# Designing a minibinder against deoxycytidylate deaminase

The target, deoxycytidylate deaminase: MTVTEVTEGSVDNHIRPDWDEYGLSLAAAAATRADCTRRKVGAALMAADHSIVGTGYNGGPSKGLSCLRGECPRGRLTHEQLAADSPYDNTVGKCIALHAEWNVMLRASWAQLNGATLYITEEPCHICKNLIGGTNIQRIVWPGWEWIRNVAGVGELITSN

The starting binder, 93 residues long: GIYIEMESDNAEAELEVDGDTATVDMWIEDKNGNEYFKESTFDISEIKNDPFKIALKAEMQVYDFLSQYASEDMTLSQDEDGDFITRVKVYPN

This is the structural model for those sequences.
Amino acid sequence: MTVTEVTEGSVDNHIRPDWDEYGLSLAAAAATRADCTRRKVGAALMAADHSIVGTGYNGGPSKGLSCLRGECPRGRLTHEQLAADSPYDNTVGKCIALHAEWNVMLRASWAQLNGATLYITEEPCHICKNLIGGTNIQRIVWPGWEWIRNVAGVGELITSN
Amino acid sequence: GIYIEMESDNAEAELEVDGDTATVDMWIEDKNGNEYFKESTFDISEIKNDPFKIALKAEMQVYDFLSQYASEDMTLSQDEDGDFITRVKVYPN
């Protein structure tokens, strides 16, 4: 018999992303809006009930300077003048951009941070890790990694897989 | 309330809220003894009743100023009285 038969197995077998895959995909989408010539960082904040509180990306303040318009001293430097992986603070080339983590937290109430997970497209910088450590955010997740607040309130890095 | 606690002898920051405006007055002395000052203001008309967001915006101003001259660690937390406290520790470069 050469007839292709539709079976119960042809029912839509769409496999939904898990919450971390979903959160990271939202962070990646936010990163496409980044106002930076050098790095595109996006973030998404998921509440404990899995609702999305908001997204954010690195960029200048809403009424201020824009890196994509050439108004950022750091954004005008070549990679020979400033290596691509250079730290953003206390370095040559002042960056005008607000961090994605900061921008996403501006979308949240303090209470919404309780038990929340922050998804981000790259490892958060040192300053943002410390900032988040003072809040009740439970987890920070970036590709291949997570940081989870332990019983004592100190973050603990756990490698998934 | 909203407070900035500076854990450094060579830097200060103070937040003042007046009506629809918040102001952060900042000072730092770098490793060479040079002093720098900045007064940053921002509109809070839409967040007047949200001390968390006021504190977060103030912390962003402190970061923007201090990061030009030093490395720092910053936290934002709420204490037992419900006050929001930005703690800043500055490391000389």

The site is a largely helical patch of the target. Its hydrophobic residues include Trp102, Leu106, Trp110, Ile127 and Leu131, with polar Asp89, Lys94, His126 and Asn130 nearby. The binder meets it mainly through its first helix and fifth strand.

All structures here are computed, and every effect on binding is judged from those models rather than measured. Each mutant is built from, and compared with, the best design so far, called the working design.

## Mutant 1

The binder's Lys53 goes to Phe, Ser67 to Leu and Thr75 to Phe. The predicted verdict is a greatly impaired binder.

In the starting design, Lys53 lies against the target's Leu106 and hydrogen-bonds to the backbone of Ala108, a bond that a phenyl ring cannot supply. Ser67 and Thr75 only graze the target, and larger replacements may crowd it. The mutant cannot be placed reliably, however, so the cause stays open. The working design stands.

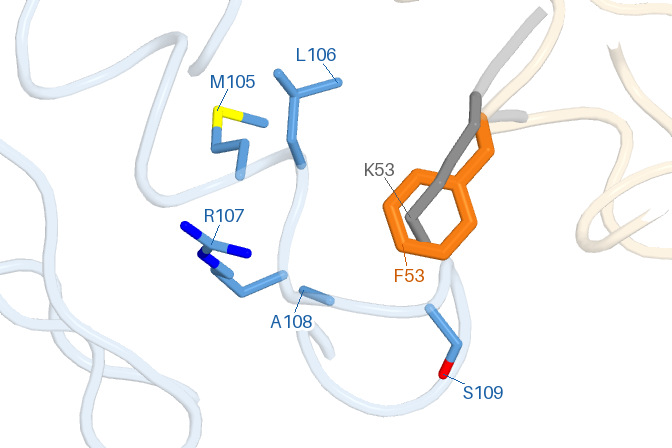
Binder Lys53 to Phe, with the old side chain in gray, the new in orange and target residues, including Leu106 and Ala108, in blue. Each close-up shows one of several predicted models, with close polar atoms joined by dashes; a bond that most other predictions lack is treated as absent in the text.

## Mutant 2

Once Val24 to Leu and Glu59 to Phe are introduced, the predicted interaction strengthens.

On the binder's helix, Glu59 only brushes the target's Trp102 and Leu131, whereas Phe59 settles against Ile127 and Leu131. An aromatic ring plausibly suits this nonpolar surface better than a carboxylate. The gain comes even though binder Phe52 loses target Met105 and binder Met74 loses a backbone bond to Leu131. Position 24 makes no lasting target contact, so Phe59 is the likelier contributor, though it is not tested alone. Both edits enter the working design.

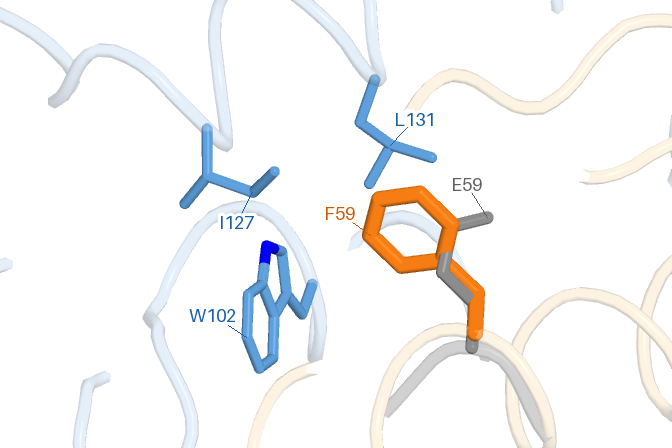
Binder Glu59 to Phe, beside target Trp102, Ile127 and Leu131.

## Mutant 3

With Tyr63 to Leu, Glu72 to Asn and Met74 to Tyr, predicted affinity worsens.

The binder's Tyr63 spans the target's Trp102 and Ile127 and hydrogen-bonds to Asp89. Leucine, shorter and without a hydroxyl, keeps only Trp102. Tyr74 retains the contact with target Ile127 and restores the backbone bond to Leu131, while Asn72 remains marginal. Packing elsewhere along the helix is both gained and lost. The missing reach of Tyr63 is a reasonable, unproven explanation. None of these edits is kept.

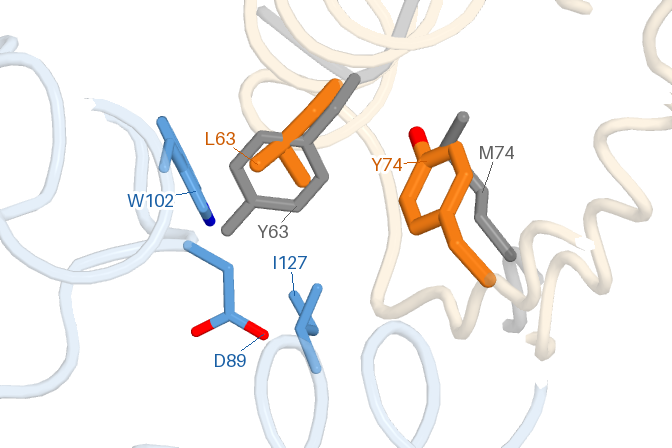
Binder Tyr63 to Leu and Met74 to Tyr, with target Asp89, Trp102 and Ile127.

## Mutant 4

Relative to the working design, Ala70 to Leu and Leu76 to Gln make a poorer predicted binder.

Binder position 76 touches the target's Leu131 either way, but glutamine puts a polar amide against a hydrocarbon side chain, which may be costly. In a binder loop, Leu70 gives up alanine's faint contact with target Asn90. New contacts from binder Thr75 and Asn93 do not make up the difference, and both edits are dropped.

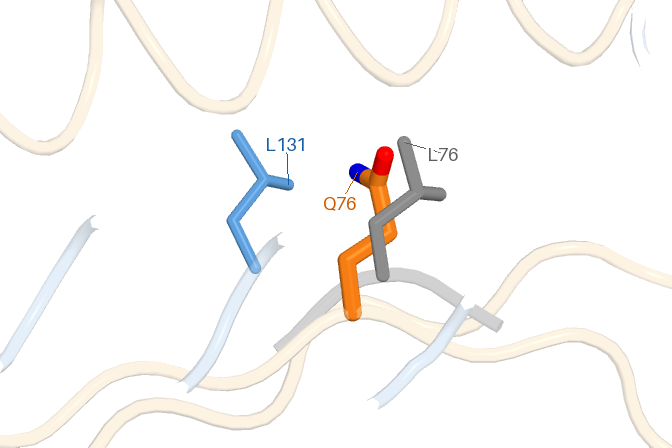
Binder Leu76 to Gln, next to target Leu131.

## Mutant 5

With Lys53 to Arg, Met60 to Glu and Gln78 to Ser in place, the binder's hold is expected to loosen greatly.

Arg53 hydrogen-bonds to the target backbone at Arg107 and Ala108, but loses lysine's packing against Leu106 and Arg107. Glu60 brings a charge to the target's Leu98 and Trp102 and no longer reaches Leu106. Ser78 loses the hydrogen bond to Trp110. The binder also shifts, parting its Lys57 from Leu106 and breaking the salt bridge between its Asp64 and target Lys94. Burying a carboxylate is a likely liability, although the edits cannot be separated. All are discarded.

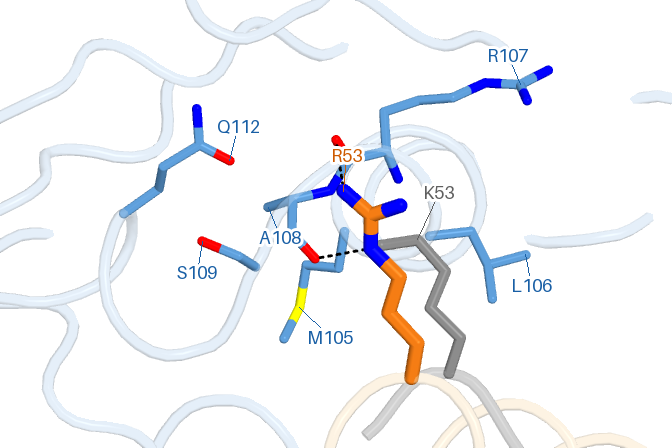
Binder Lys53 to Arg, near target Leu106, Arg107 and Ala108.

## Mutant 6

Phe59 to Arg, Met74 to Pro and Gln78 to Gly together appear highly detrimental to predicted binding.

No dependable bound arrangement emerges, so only the old contacts offer clues. Arginine introduces charge where Phe59 meets the target's Ile127 and Leu131. Proline may distort the strand where Met74 meets Ile127, and glycine removes the side chain that engages Trp110. The working design is unchanged.

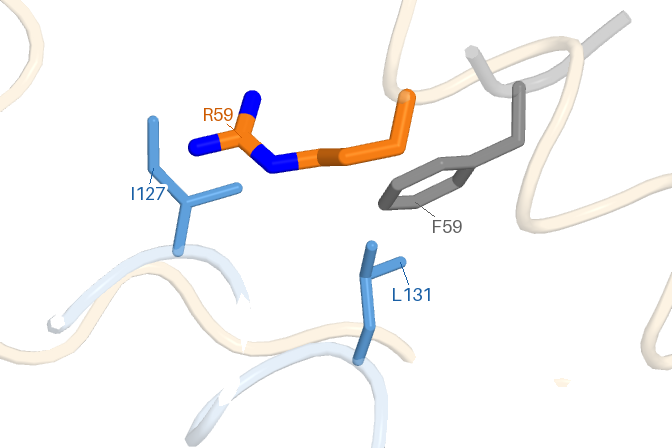
Binder Phe59 to Arg, with target Ile127 and Leu131.

## Mutant 7

The single edit is Phe84 to Ile, and the computed verdict is an impaired binder.

Both side chains, on the binder's sixth strand, touch the target's Trp110, and the mutant even gains contacts through binder Phe52 and Leu76. The contacts alone therefore do not explain the decline. A flat aromatic ring may simply fit the indole better than a branched side chain does. Phe84 stays.

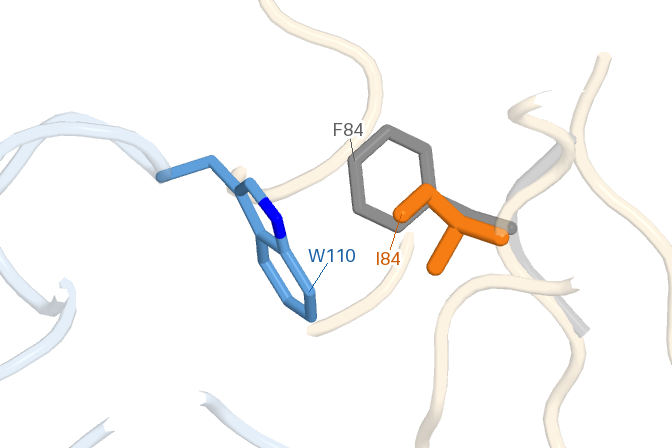
Binder Phe84 to Ile, against target Trp110.

## Mutant 8

Once Asn32 to Asp is introduced, the modelled interaction persists essentially unaltered.

Neither residue in this binder loop has a steady contact with the target, so the added charge presumably has little to act on. The edit is not adopted.

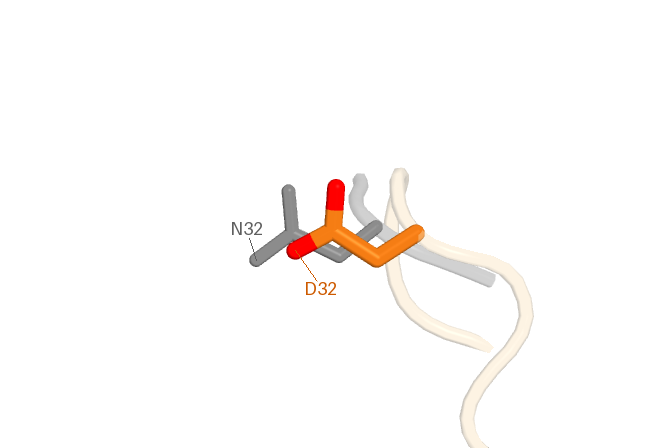
Binder Asn32 to Asp, with no target residue close enough to draw.

## Mutant 9

With Lys38 to Glu, predicted affinity is roughly maintained.

The edit reverses a charge on the binder's fourth strand, but neither side chain engages the target consistently. The working design keeps Lys38.

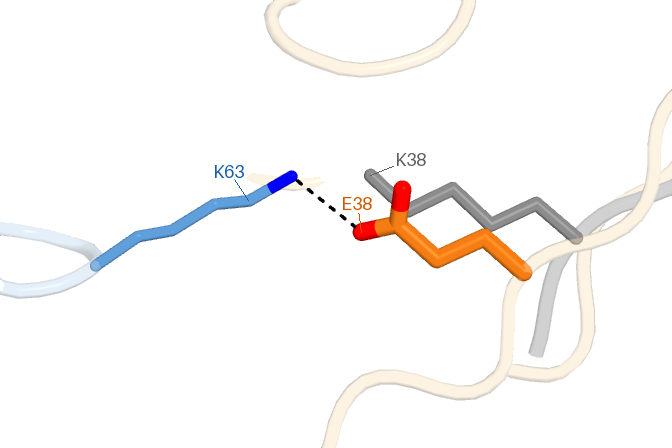
Binder Lys38 to Glu, shown with target Lys63.

## Mutant 10

Relative to the working design, Ser77 to Asp gives an about equivalent predicted binder.

Both residues rest against the target's Gly134, which suggests that this strand position tolerates a charge. The binder's Asp73 loses its hydrogen bond to target His126 at no evident net cost. The edit is set aside.

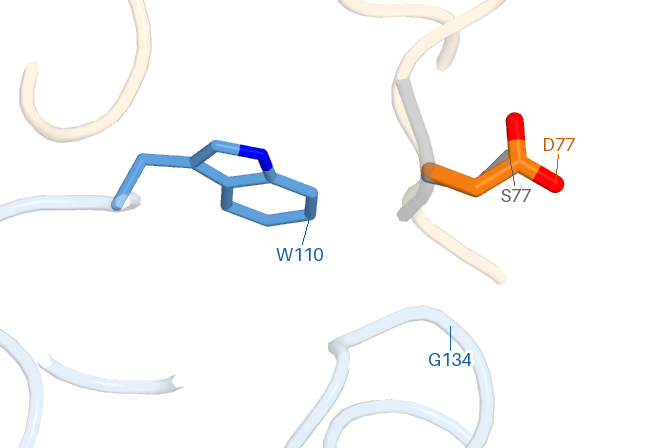
Binder Ser77 to Asp, near target Trp110 and Gly134.

## Mutant 11

Provided Glu72 to Met is present, the binder's hold is predicted to tighten.

Glu72, on the fifth strand, scarcely reaches the target's His126. With methionine, the backbone at this position hydrogen-bonds to both Asp89 and His126. The binder's Tyr63 and Ser67 also draw against Asp89, with Tyr63 bonding to its backbone, while Asp73 loses its bond to His126. Removing a negative charge near the target's Asp89 may let the surfaces close. Met72 joins the working design.

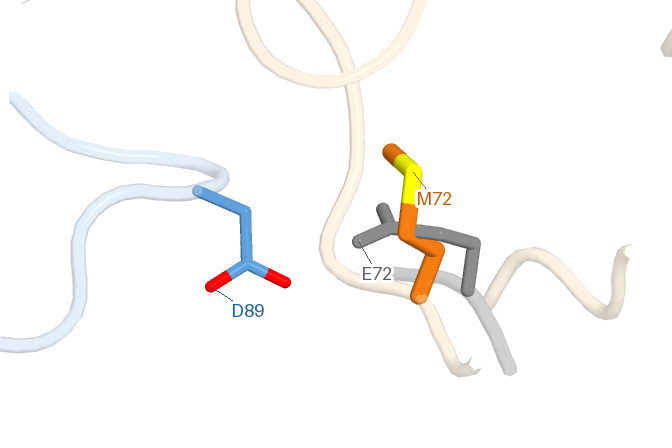
Binder Glu72 to Met, beside target Asp89.

## Mutant 12

Val17 to Ile, Leu76 to Ile and Ser77 to Thr together appear beneficial to predicted binding.

Ile76 and Thr77 keep their predecessors' target partners, Leu131 and Gly134, and position 17 has no regular target contact. At the target's Asn130, binder Asp73 trades a hydrogen bond for packing and Met74 gains a backbone bond. Binder Phe52 loses target Ser109. Beta-branched residues favor strands and may steady this one, but no edit can be credited individually. All three are carried forward.

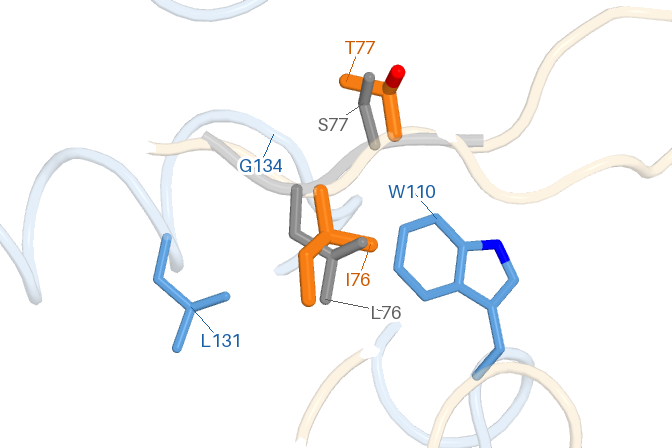
Binder Leu76 to Ile and Ser77 to Thr, with target Trp110, Leu131 and Gly134.

## Mutant 13

The edits are Ser71 to Arg and Gln78 to Ser, and the predicted verdict is a roughly equivalent binder.

Arg71 reaches from a binder loop to form a salt bridge with the target's Asp89, which serine only skims. Ser78 still touches Trp110 but lacks glutamine's hydrogen bond. The gain and loss may cancel, or both may matter little. Neither edit is retained.

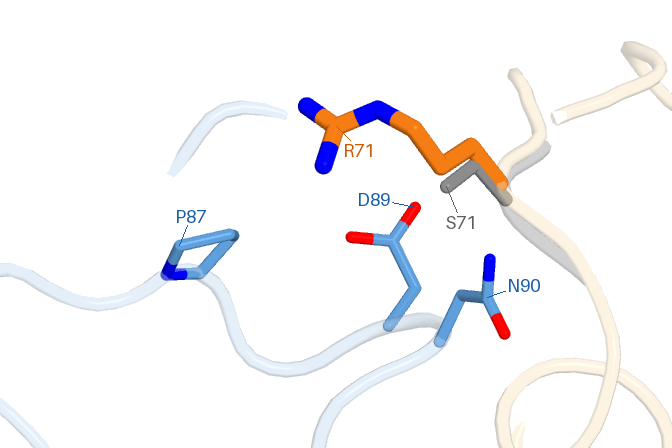
Binder Ser71 to Arg, near target Pro87, Asp89 and Asn90.

## Mutant 14

Once Asp73 to Glu is introduced, the computed interaction stays much the same.

The longer side chain has the same charge and the same contact with the target's Asn130, so its extra reach seems to add nothing. Asp73 remains.

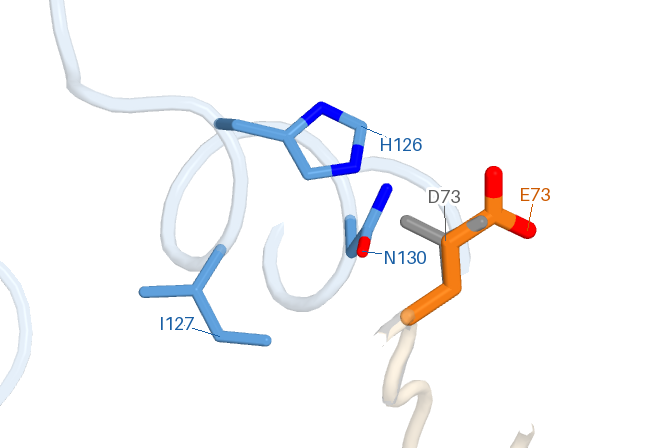
Binder Asp73 to Glu, with target His126, Ile127 and Asn130.

## Mutant 15

With Lys38 to Phe, predicted affinity is about maintained.

Like glutamate at this binder position, phenylalanine finds no lasting partner on the target. The edit is not kept.

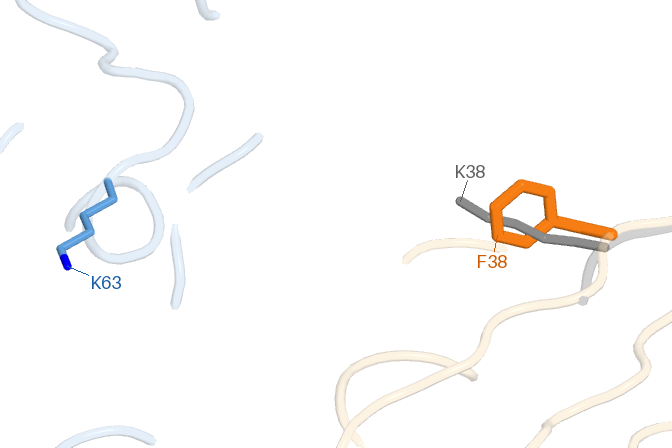
Binder Lys38 to Phe, shown with target Lys63.

## The final design

The best design overall is mutant 12: GIYIEMESDNAEAELEIDGDTATLDMWIEDKNGNEYFKESTFDISEIKNDPFKIALKAFMQVYDFLSQYASMDMTITQDEDGDFITRVKVYPN

It carries Val17 to Ile, Val24 to Leu, Glu59 to Phe, Glu72 to Met, Leu76 to Ile and Ser77 to Thr. It is predicted to bind far better than the starting design, and its interface is modelled with confidence.

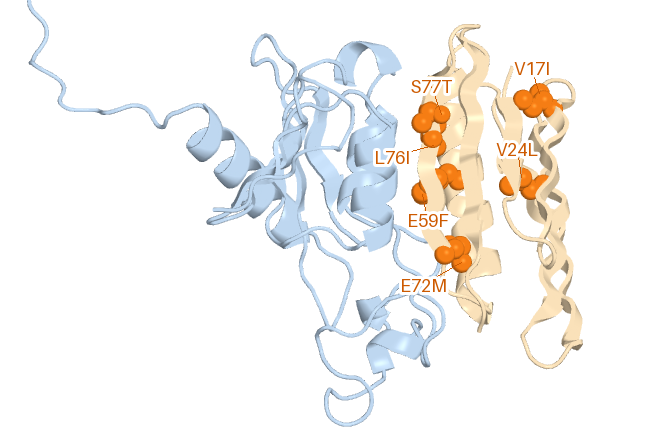
The final complex, with the target in pale blue, the binder in pale orange and side chains that differ from the start as orange spheres.

## What the target wants from a binder

The predictions favor a hydrophobic helix face. Binder Leu56, Phe59 and Met60 cover the target's Leu98, Trp102, Met105, Leu106, Ile127 and Leu131, while Tyr63 links this patch to Asp89. At the margins, binder Lys53 bonds to the target backbone at Ala108, and Asp64 pairs with Lys94. The target's Trp110 is met by binder Phe52, Gln78 and Phe84, with phenylalanine preferred to isoleucine at 84.

Along the binder's fifth strand, the models favor methionine over glutamate at 72, and the best design has nonpolar residues at 74 and 76 and threonine at 77. Binder positions 32, 38 and 73 are indifferent to the edits tried.

The predictions argue against charge at binder positions 59 and 60, a polar residue at 76, proline in the strand, shortening Tyr63 and replacing Lys53. Each of these cautions rests on mutants with several edits, so each remains an inference.